Mutations in a minibinder against a Muribaculaceae DUF2441 protein

The binder covers a surface of helices, loops and a few strand residues on a DUF2441 domain-containing protein from Muribaculaceae. Charged, aromatic and aliphatic side chains all occur there. The structures are models, and every effect on binding comes from a calculation, not from an experiment.

Target sequence, possibly one domain of the protein: MSQADCNNKPKLNMGVLNDVSGVIVYHVVRIPKRQYEVNEPFEFPISERDFSSAPSYKQEAENLLEQARLNEFPEYPSRKDCLFVARNREDMDAWIHYKYRDDCDFVLYKILLEKGKLIWLDTEWYEGAAELLAPDNIVLTHNKTLPECISNYWNGVPYRKNGYGLIEGLFYGTAKILSKDKYQIRNRKIIKA

Starting binder, 63 residues: VQELLEAVHDRFGPGGPLDDELDYLRAEARRRGLSAAEVREAERLLRQVNRRQDAEAEPRDWR

The predicted pose of the binder on its target:
């Protein structure tokens, strides 16, 4: 008798563009960037993000990803003007630790995606691309090429042998804020304000 | 040294907290029997990668 198959959890549907309605997701914004209010509606895409403060190799990685999107997946949300979301709090916490390496204050939003397009992708492919382009020649993405990183990102391929690495959602559509809470990073710890 | 850094990357990905990454690196180096010099070099490279990551602006916030 097979016992293991009865206990399998539903798979995350990576790399498939979905029409969504009524999905709850998470997002964080560093203070003092603009804050949205509970029940404030918003729509994506919005104006393009300003990457000019990022290192040149990160800007190049973003440009390569966008060119591949335009060529092969033009219906997918663009990283340049989409809403980035995390599917649950565990993934959001992983994102917070990755994203906020110095002490800072931030707002955590719980967001209702009212209607739109959503795709789940593995951010580690983007980080691998950026690493391959970085000038310090310290490459931890030892068995991957730059074209492979770009292609696997958009195809929703799992980065790790045993699953997905750092999952992000790209969303276009209408949404509203369900709740917001202030948090802090202090000595690498997440503390509710 | 490279194999140790790859093990850290396999465990933590691009965003692990540095202290946790260093703890894992030291434990793994001990299991592999690496010399003190090899460990110091691996730590130096891991810190360098971490500083590269810290220097990057993260543009995913919406405006």
């Amino acid at each position: 008798m097979s016992q293991a198959d009865c206990n399998n959890k539903p798979k995350l549907n990576m790399g498939v563009l979905n029409d969504v309605s009524g999905v709850i997701v998470y997002h964080v914004v560093r203070i003092p960037k603009r804050q949205y209010e509970v029940n404030e509606p918003f729509e994506f895409p919005i104006s393009e993000r300003d990457f000019s403060s990022a290192p040149s190799y990160k800007q190049e990685a973003e440009n390569l990803l966008e060119q591949a999107r335009l060529n092969e997946f033009p219906e997918y949300p663009s990283r340049k003007d989409c809403l980035f979301v995390a599917r649950n709090r565990e993934d959001m916490d992983a994102w917070i630790h990755y994203k906020y390496r110095d002490d800072c204050d931030f707002v955590l939003y719980k967001i209702l995606l009212e209607k739109g397009k959503l795709i789940w992708l593995d951010t580690e492919w983007y980080e691998g691309a950026a690493e391959l382009l970085a000038p310090d020649n310290i490459v931890l993405t030892h068995n991957k090429t730059l074209p492979e990183c770009i292609s696997n990102y958009w195809n929703g391929v799992p980065y790790r042998k045993n699953g997905y690495g750092l999952i992000e959602g790209l969303f276009y559509g209408t949404a509203k804020i369900l709740s917001k809470d202030k948090y802090q990073i202090r000595n690498r710890k997440i503390i509710k304000a | 040294v490279q194999e140790l850094l790859e093990a850290v990357h396999d465990r933590f990905g691009p965003g692990g907290p540095l202290d946790d990454e260093l703890d894992y690196l030291r434990a793994e180096a001990r299991r592999r029997g690496l010399s003190a010099a090899e460990v110091r070099e691996a730590e130096r490279l891991l810190r360098q990668v971490n500083r590269r990551q810290d220097a990057e602006a993260e543009p995913r916030d919406w405006r």

The starting binder has no reliably modelled position on the target. Each step mutates the parent sequence, meaning the best design so far, and is compared with it.

Step 1. The mutation G to S at position 16, in a binder loop, has a positive predicted effect. The binder now adopts a defined pose, although S16 only grazes target R101. So little contact does not explain the gain; serine may act by restricting a loop that glycine leaves flexible. This variant becomes the parent sequence.

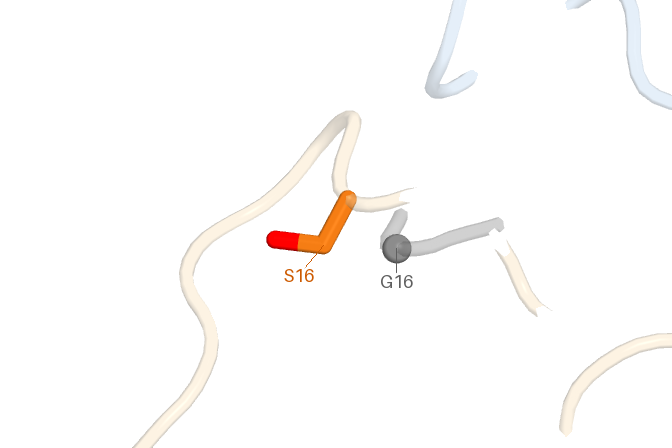
The G to S mutation at position 16, with the old side chain in gray, the new in orange and no target residue (blue in the close-ups) near enough to be drawn. These views use one predicted model apiece and draw its polar contacts as dashes; the discussion ignores those that don't recur across predictions.

Step 2. With E to Q at position 56, in the binder's third helix, predicted affinity is lower. E56 lies against target P55, whereas Q56 lies against R30. Binder D54 and A55 gain backbone hydrogen bonds with target K58 and K99, but binder D10 loses its hydrogen bonds to H142 and R160. Those distant losses may outweigh the local gains, and E56 stays.

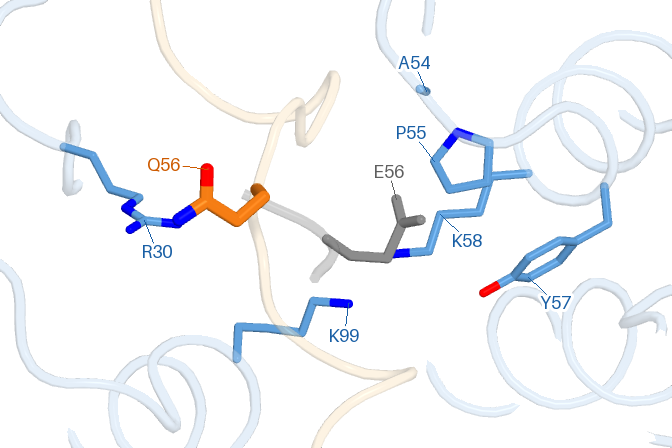
The E to Q mutation at position 56, with target R30, P55, Y57, K58 and K99.

Step 3. Computed binding goes up with E to Y at position 6, in the first helix. The glutamate rests against target H142 alone, while the tyrosine covers both H142 and L140. A broad aromatic ring plausibly suits this partly nonpolar patch better than a carboxylate. Elsewhere, binder E58 gains a salt bridge with target R30, and binder E56 approaches the like charge of E127. Y6 is carried forward.

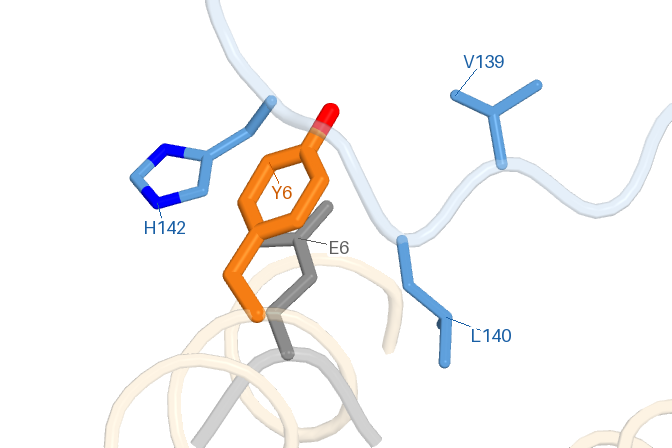
The E to Y mutation at position 6, with target V139, L140 and H142.

Step 4. Changing A to I at position 57, in the third helix, gives a poorer predicted binder. The residue trades contact with target R101 for contact with S53. Binder R60 reaches target F84, but the salt bridge from binder E58 to R30 breaks. A rigid, branched, nonpolar side chain may fit this polar neighborhood badly. The parent sequence is kept.

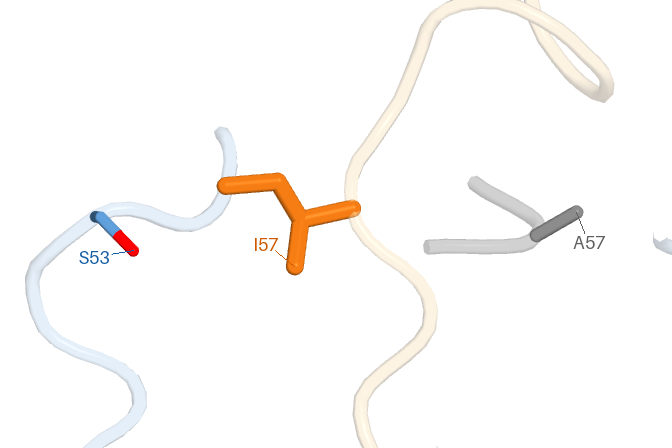
The A to I mutation at position 57, with target S53 and the old binder laid onto the new pose.

Step 5. The mutation R to L at position 52, also in the third helix, is predicted to destabilize the complex strongly. R52 forms salt bridges with target E131 and D136, hydrogen bonds to the I138 backbone and lies along Y57 and A134. Leucine has neither charge nor a side-chain donor, and merely brushes Y57 and N137. The pose shifts, separating binder Q48, D54 and E56 from target I138, R101 and K58, respectively. The arginine appears to anchor this helix and is retained.

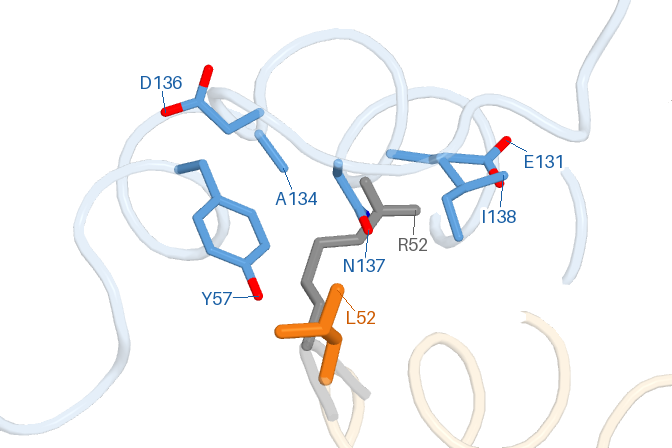
The R to L mutation at position 52, with target Y57, E131, A134, D136, N137 and I138.

Step 6. Four mutations are combined: H to N at position 9, D to Y at position 10, G to N at position 13 and E to D at position 58. Predicted affinity is far lower, and no dependable pose remains. In the parent's first helix, H9 contacts target L140 and hydrogen bonds to Y159, D10 hydrogen bonds to H142, and both make backbone hydrogen bonds with R160. Loop residue G13 is only marginally in contact with R160, and E58 pairs with R30. Disruption of the first helix's hydrogen bonds is a plausible cause, but no mutation is isolated. None is kept.

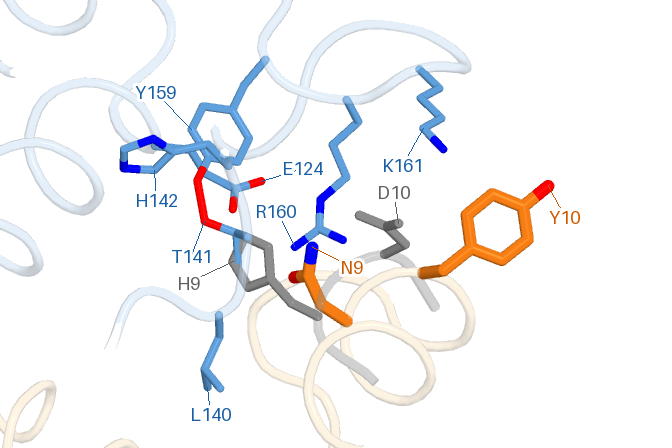
The mutations H to N at position 9 and D to Y at position 10, with target L140, H142, Y159 and R160 among the residues drawn.

Step 7. This variant carries P to Y at position 14, N to Y at position 50, Q to R at position 53 and E to A at position 58. The predicted effect is strongly negative. Loop residue P14 sits against target Y98, E124 and L166, while Y14 spreads toward E127, G128 and Y159 and hydrogen bonds to E131 and T141. In the third helix, however, Y50 loses the asparagine's hydrogen bond to target R101, R53 brings a positive charge beside that same arginine, and A58 cannot pair with R30. The first helix also loses contacts with L140 and R160. These costs may overwhelm whatever Y14 offers, and the set is discarded.

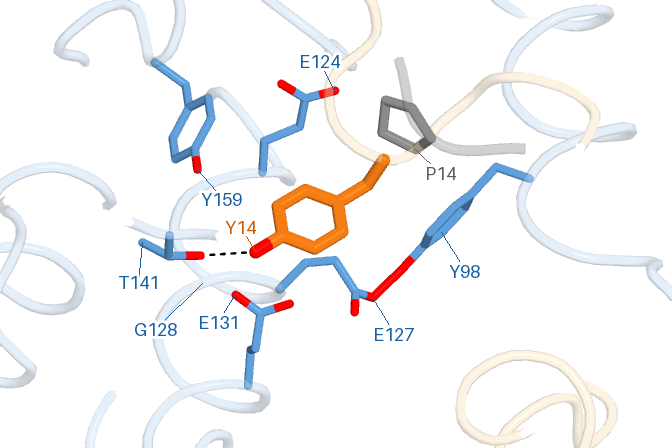
The P to Y mutation at position 14, with target Y98, E124, E127, E131, T141 and Y159 among the residues drawn.

Step 8. Computed binding goes down sharply with L to Y at position 5, in the first helix. L5 makes a nonpolar contact with target L140, whereas the variant cannot be placed with confidence. The larger ring may crowd the interface or disturb the binder's fold, though without a pose this is conjecture. L5 stays.

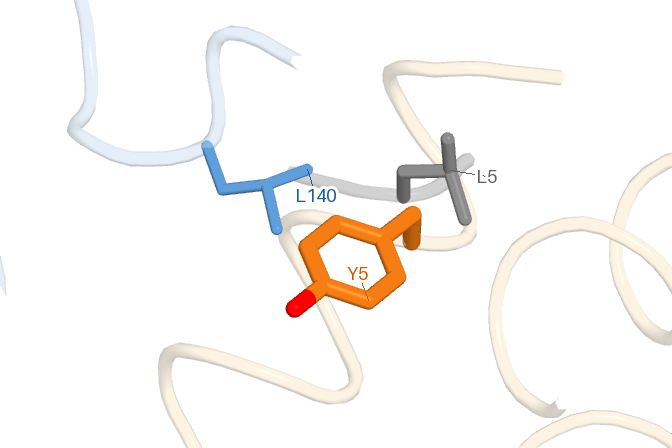
The L to Y mutation at position 5, with target L140.

Step 9. Together, L to Y at position 5, Y to D at position 6, L to H at position 45 and E to D at position 56 give a much poorer predicted binder. Again there is no trustworthy pose. In the parent, L5, Y6 and L45 cover target L140, H142 and I138, while E56 hydrogen bonds to Y57 and forms a salt bridge with K58. Because Y5 alone is enough to lose the pose, this result says little about the other mutations. All are dropped.

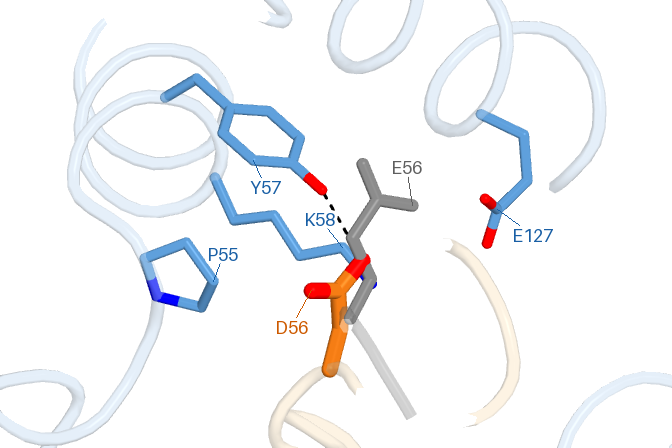
The E to D mutation at position 56, with target P55, Y57, K58 and E127.

Step 10. Made alone, E to D at position 58 leaves predicted affinity about the same. The shorter acid gives up the salt bridge with target R30 and just reaches K99. The pose shifts, and binder D54 loses its salt bridge with R101 while binder D19 gains one with R188, perhaps in compensation. The R30 pairing thus seems dispensable, and D58 alone does not account for step 6. The parent sequence keeps E58.

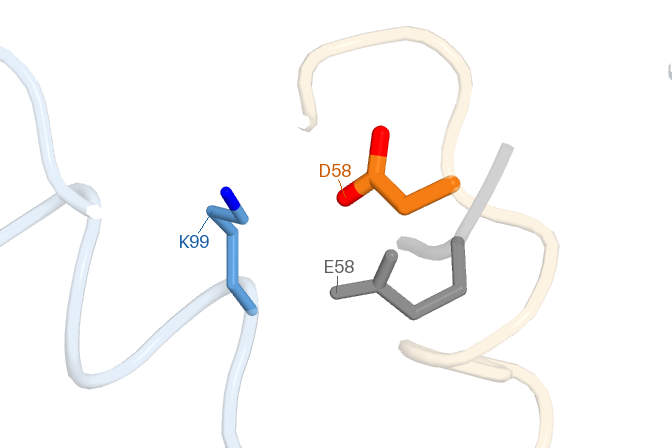
The E to D mutation at position 58, with target K99 and the old binder laid onto the new pose.

Step 11. The single mutation Y to D at position 6 has a large negative predicted effect. The ring that covers target L140 and H142 is gone, and the model no longer settles on a pose. With step 3, this suggests that reach and nonpolar area matter here: tyrosine fares best, glutamate is intermediate and the short aspartate fares worst. Y6 is retained.

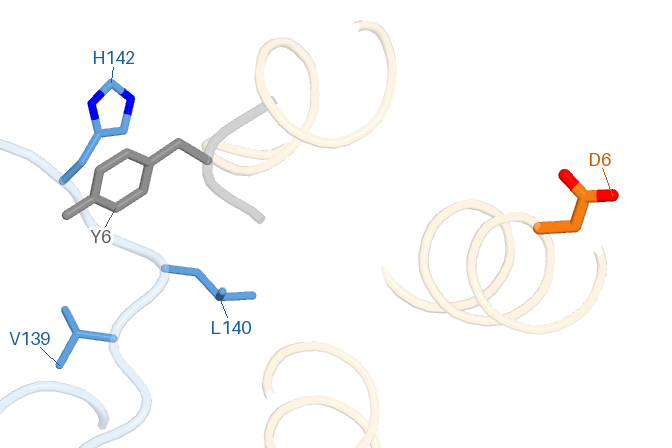
The Y to D mutation at position 6, with target V139, L140 and H142 and the variant laid onto the earlier design's pose.

Step 12. The mutation P to F at position 59, in the binder's C-terminal loop, is predicted to stabilize the complex. Proline hardly meets target D50, whereas phenylalanine settles against A54. Binder R60 also gains contact with target Y98 and a hydrogen bond to its backbone, at the cost of approaching the positive K58. Added nonpolar contact and release of the proline's backbone constraint could both contribute. F59 enters the parent sequence.

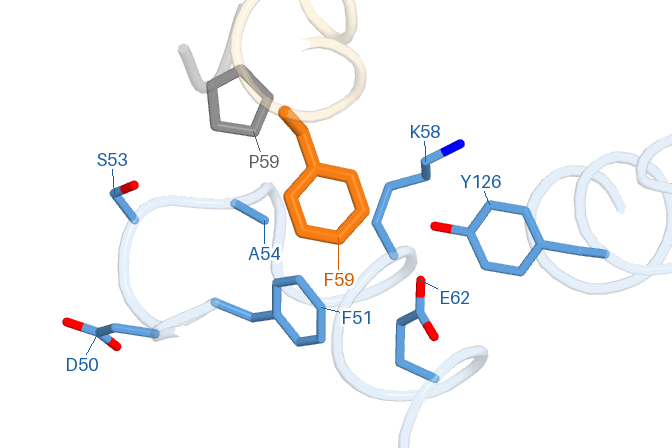
The P to F mutation at position 59, with target D50, F51, S53 and A54 among the residues drawn.

Step 13. Computed binding is essentially unchanged by R to M at position 63, the binder's last residue. R63 lies among target F84, W95, Y98 and Y126, hydrogen bonds to Y98 and pairs with E168, but sits near the positive R79. Methionine keeps only the contacts with F84 and W95, and binder D61 trades a hydrogen bond to Y100 for contact with K33. Relief of repulsion may offset the lost polar bonds. R63 stays.

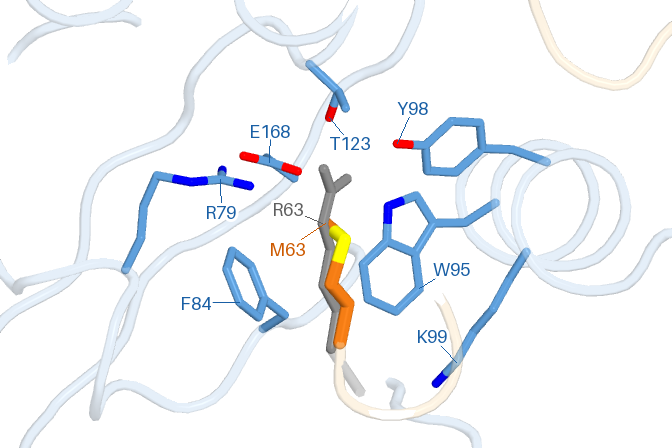
The R to M mutation at position 63, with target R79, F84, W95, Y98 and E168 among the residues drawn.

Step 14. The mutations are S to D at position 16, R to K at position 52, D to P at position 54 and F to N at position 59. Predicted affinity is much lower. D16 makes no lasting contact where serine skims target R188, and K52 retains none of the arginine's bonds to E131, D136 and I138. P54 meets K99 in place of the salt bridge to R101, and N59 leaves A54. The pose shifts, and the first helix loses contacts with V139, L140 and Y159. The loss at position 52 echoes step 5, but proline could also distort the third helix, so the cause is unresolved. The set is rejected.

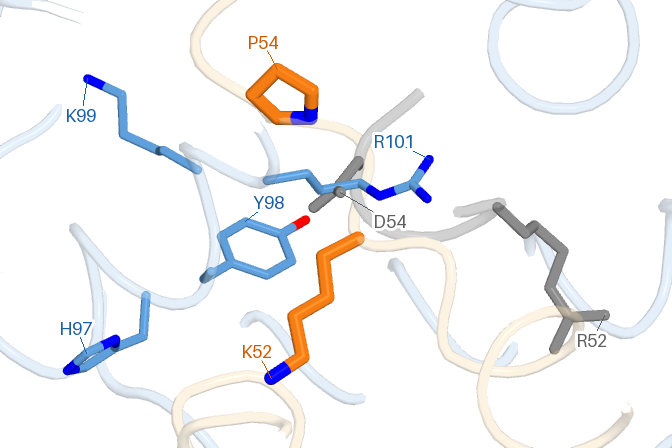
The mutations R to K at position 52 and D to P at position 54, with target H97, Y98, K99 and R101 and the old binder laid onto the new pose.

Step 15. Applied to the current parent sequence, E to Q at position 56 makes computed binding go down steeply. E56 here has a salt bridge with target K58 and a hydrogen bond to Y57, while the neutral Q56 only skims Y98. The pose shifts, and binder D10 and G15 lose hydrogen bonds to H142 and R188. The penalty exceeds that of step 2, possibly because the glutamate now has a charged partner. E56 is kept despite its proximity to target E127.

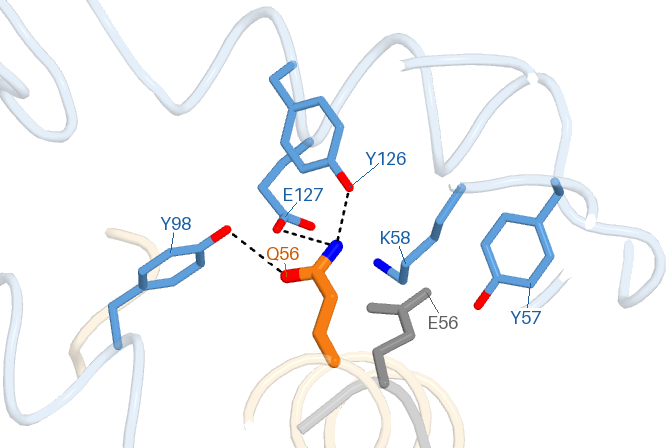
The E to Q mutation at position 56, with target Y57, K58, Y98, Y126 and E127.

Step 16. Combining G to P at position 13, P to R at position 14, P to R at position 17 and A to R at position 57 yields a better predicted binder. P13, like the glycine, is only just in contact with target R160. R14 keeps the contact with Y98, forms salt bridges with E124 and E131 and hydrogen bonds to Y159, although it nears the positive R160. R17 lies more fully against R188 than proline does. R57 extends along K99, Y100 and R101 and makes backbone hydrogen bonds with R30 and Y98, so bulk alone is unlikely to explain step 4. Binder E58 gains a salt bridge with R101, while binder L5, N50 and R52 lose their links to L140, R101 and E131, respectively. The new polar bonds plausibly drive the gain, but no single mutation can be credited. All four are carried forward.

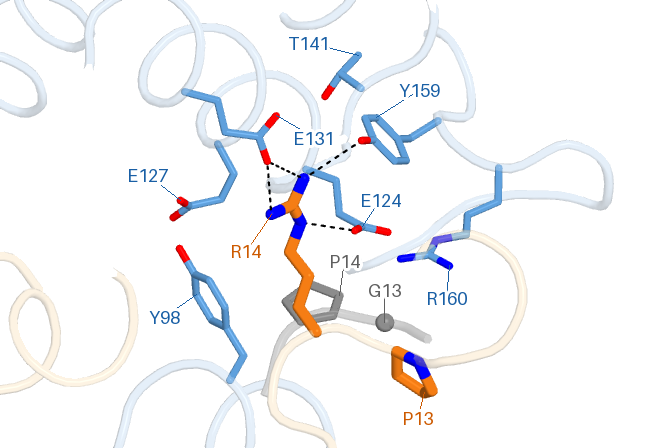
The mutations P to R at position 14 and G to P at position 13, with target Y98, E124, E127, E131, Y159 and R160 among the residues drawn.

The design from step 16 is the best overall. It differs from the start at Y6, P13, R14, S16, R17, R57 and F59, is a far better predicted binder and has a confidently modelled interface.

Final binder: VQELLYAVHDRFPRGSRLDDELDYLRAEARRRGLSAAEVREAERLLRQVNRRQDAEREFRDWR

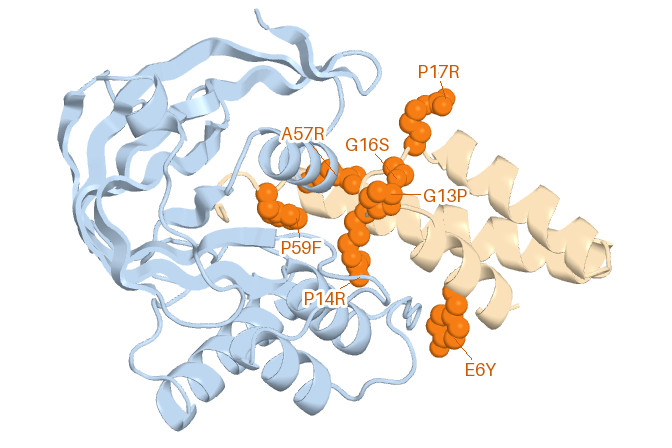
The final complex, with the target in pale blue, the binder in pale orange and the side chains that differ from the start as orange spheres.

The predictions favor a binder that covers the target's nonpolar patches and complements the charges around them. The clearest preferences are an aromatic ring at position 6 against target L140 and H142, arginine at 52 for D136 and the I138 backbone, and glutamate at 56 for K58 and Y57. Phenylalanine at 59, over target S53, A54 and P55, and serine at 16 are also favored.

Arginines at 14 and 57, reaching the acidic E124 and E131 and the stretch from Y98 to R101, are supported only as part of a group. Other interface residues are never mutated alone: H9 and D10 hydrogen bond to target Y159, H142 and R160, L45 and V49 cover I138, and D54 pairs with R101. Positions 58 and 63 appear more forgiving, accepting aspartate and methionine, respectively. The predictions argue against tyrosine at 5, an acid at 6, leucine at 52, glutamine at 56 and isoleucine at 57.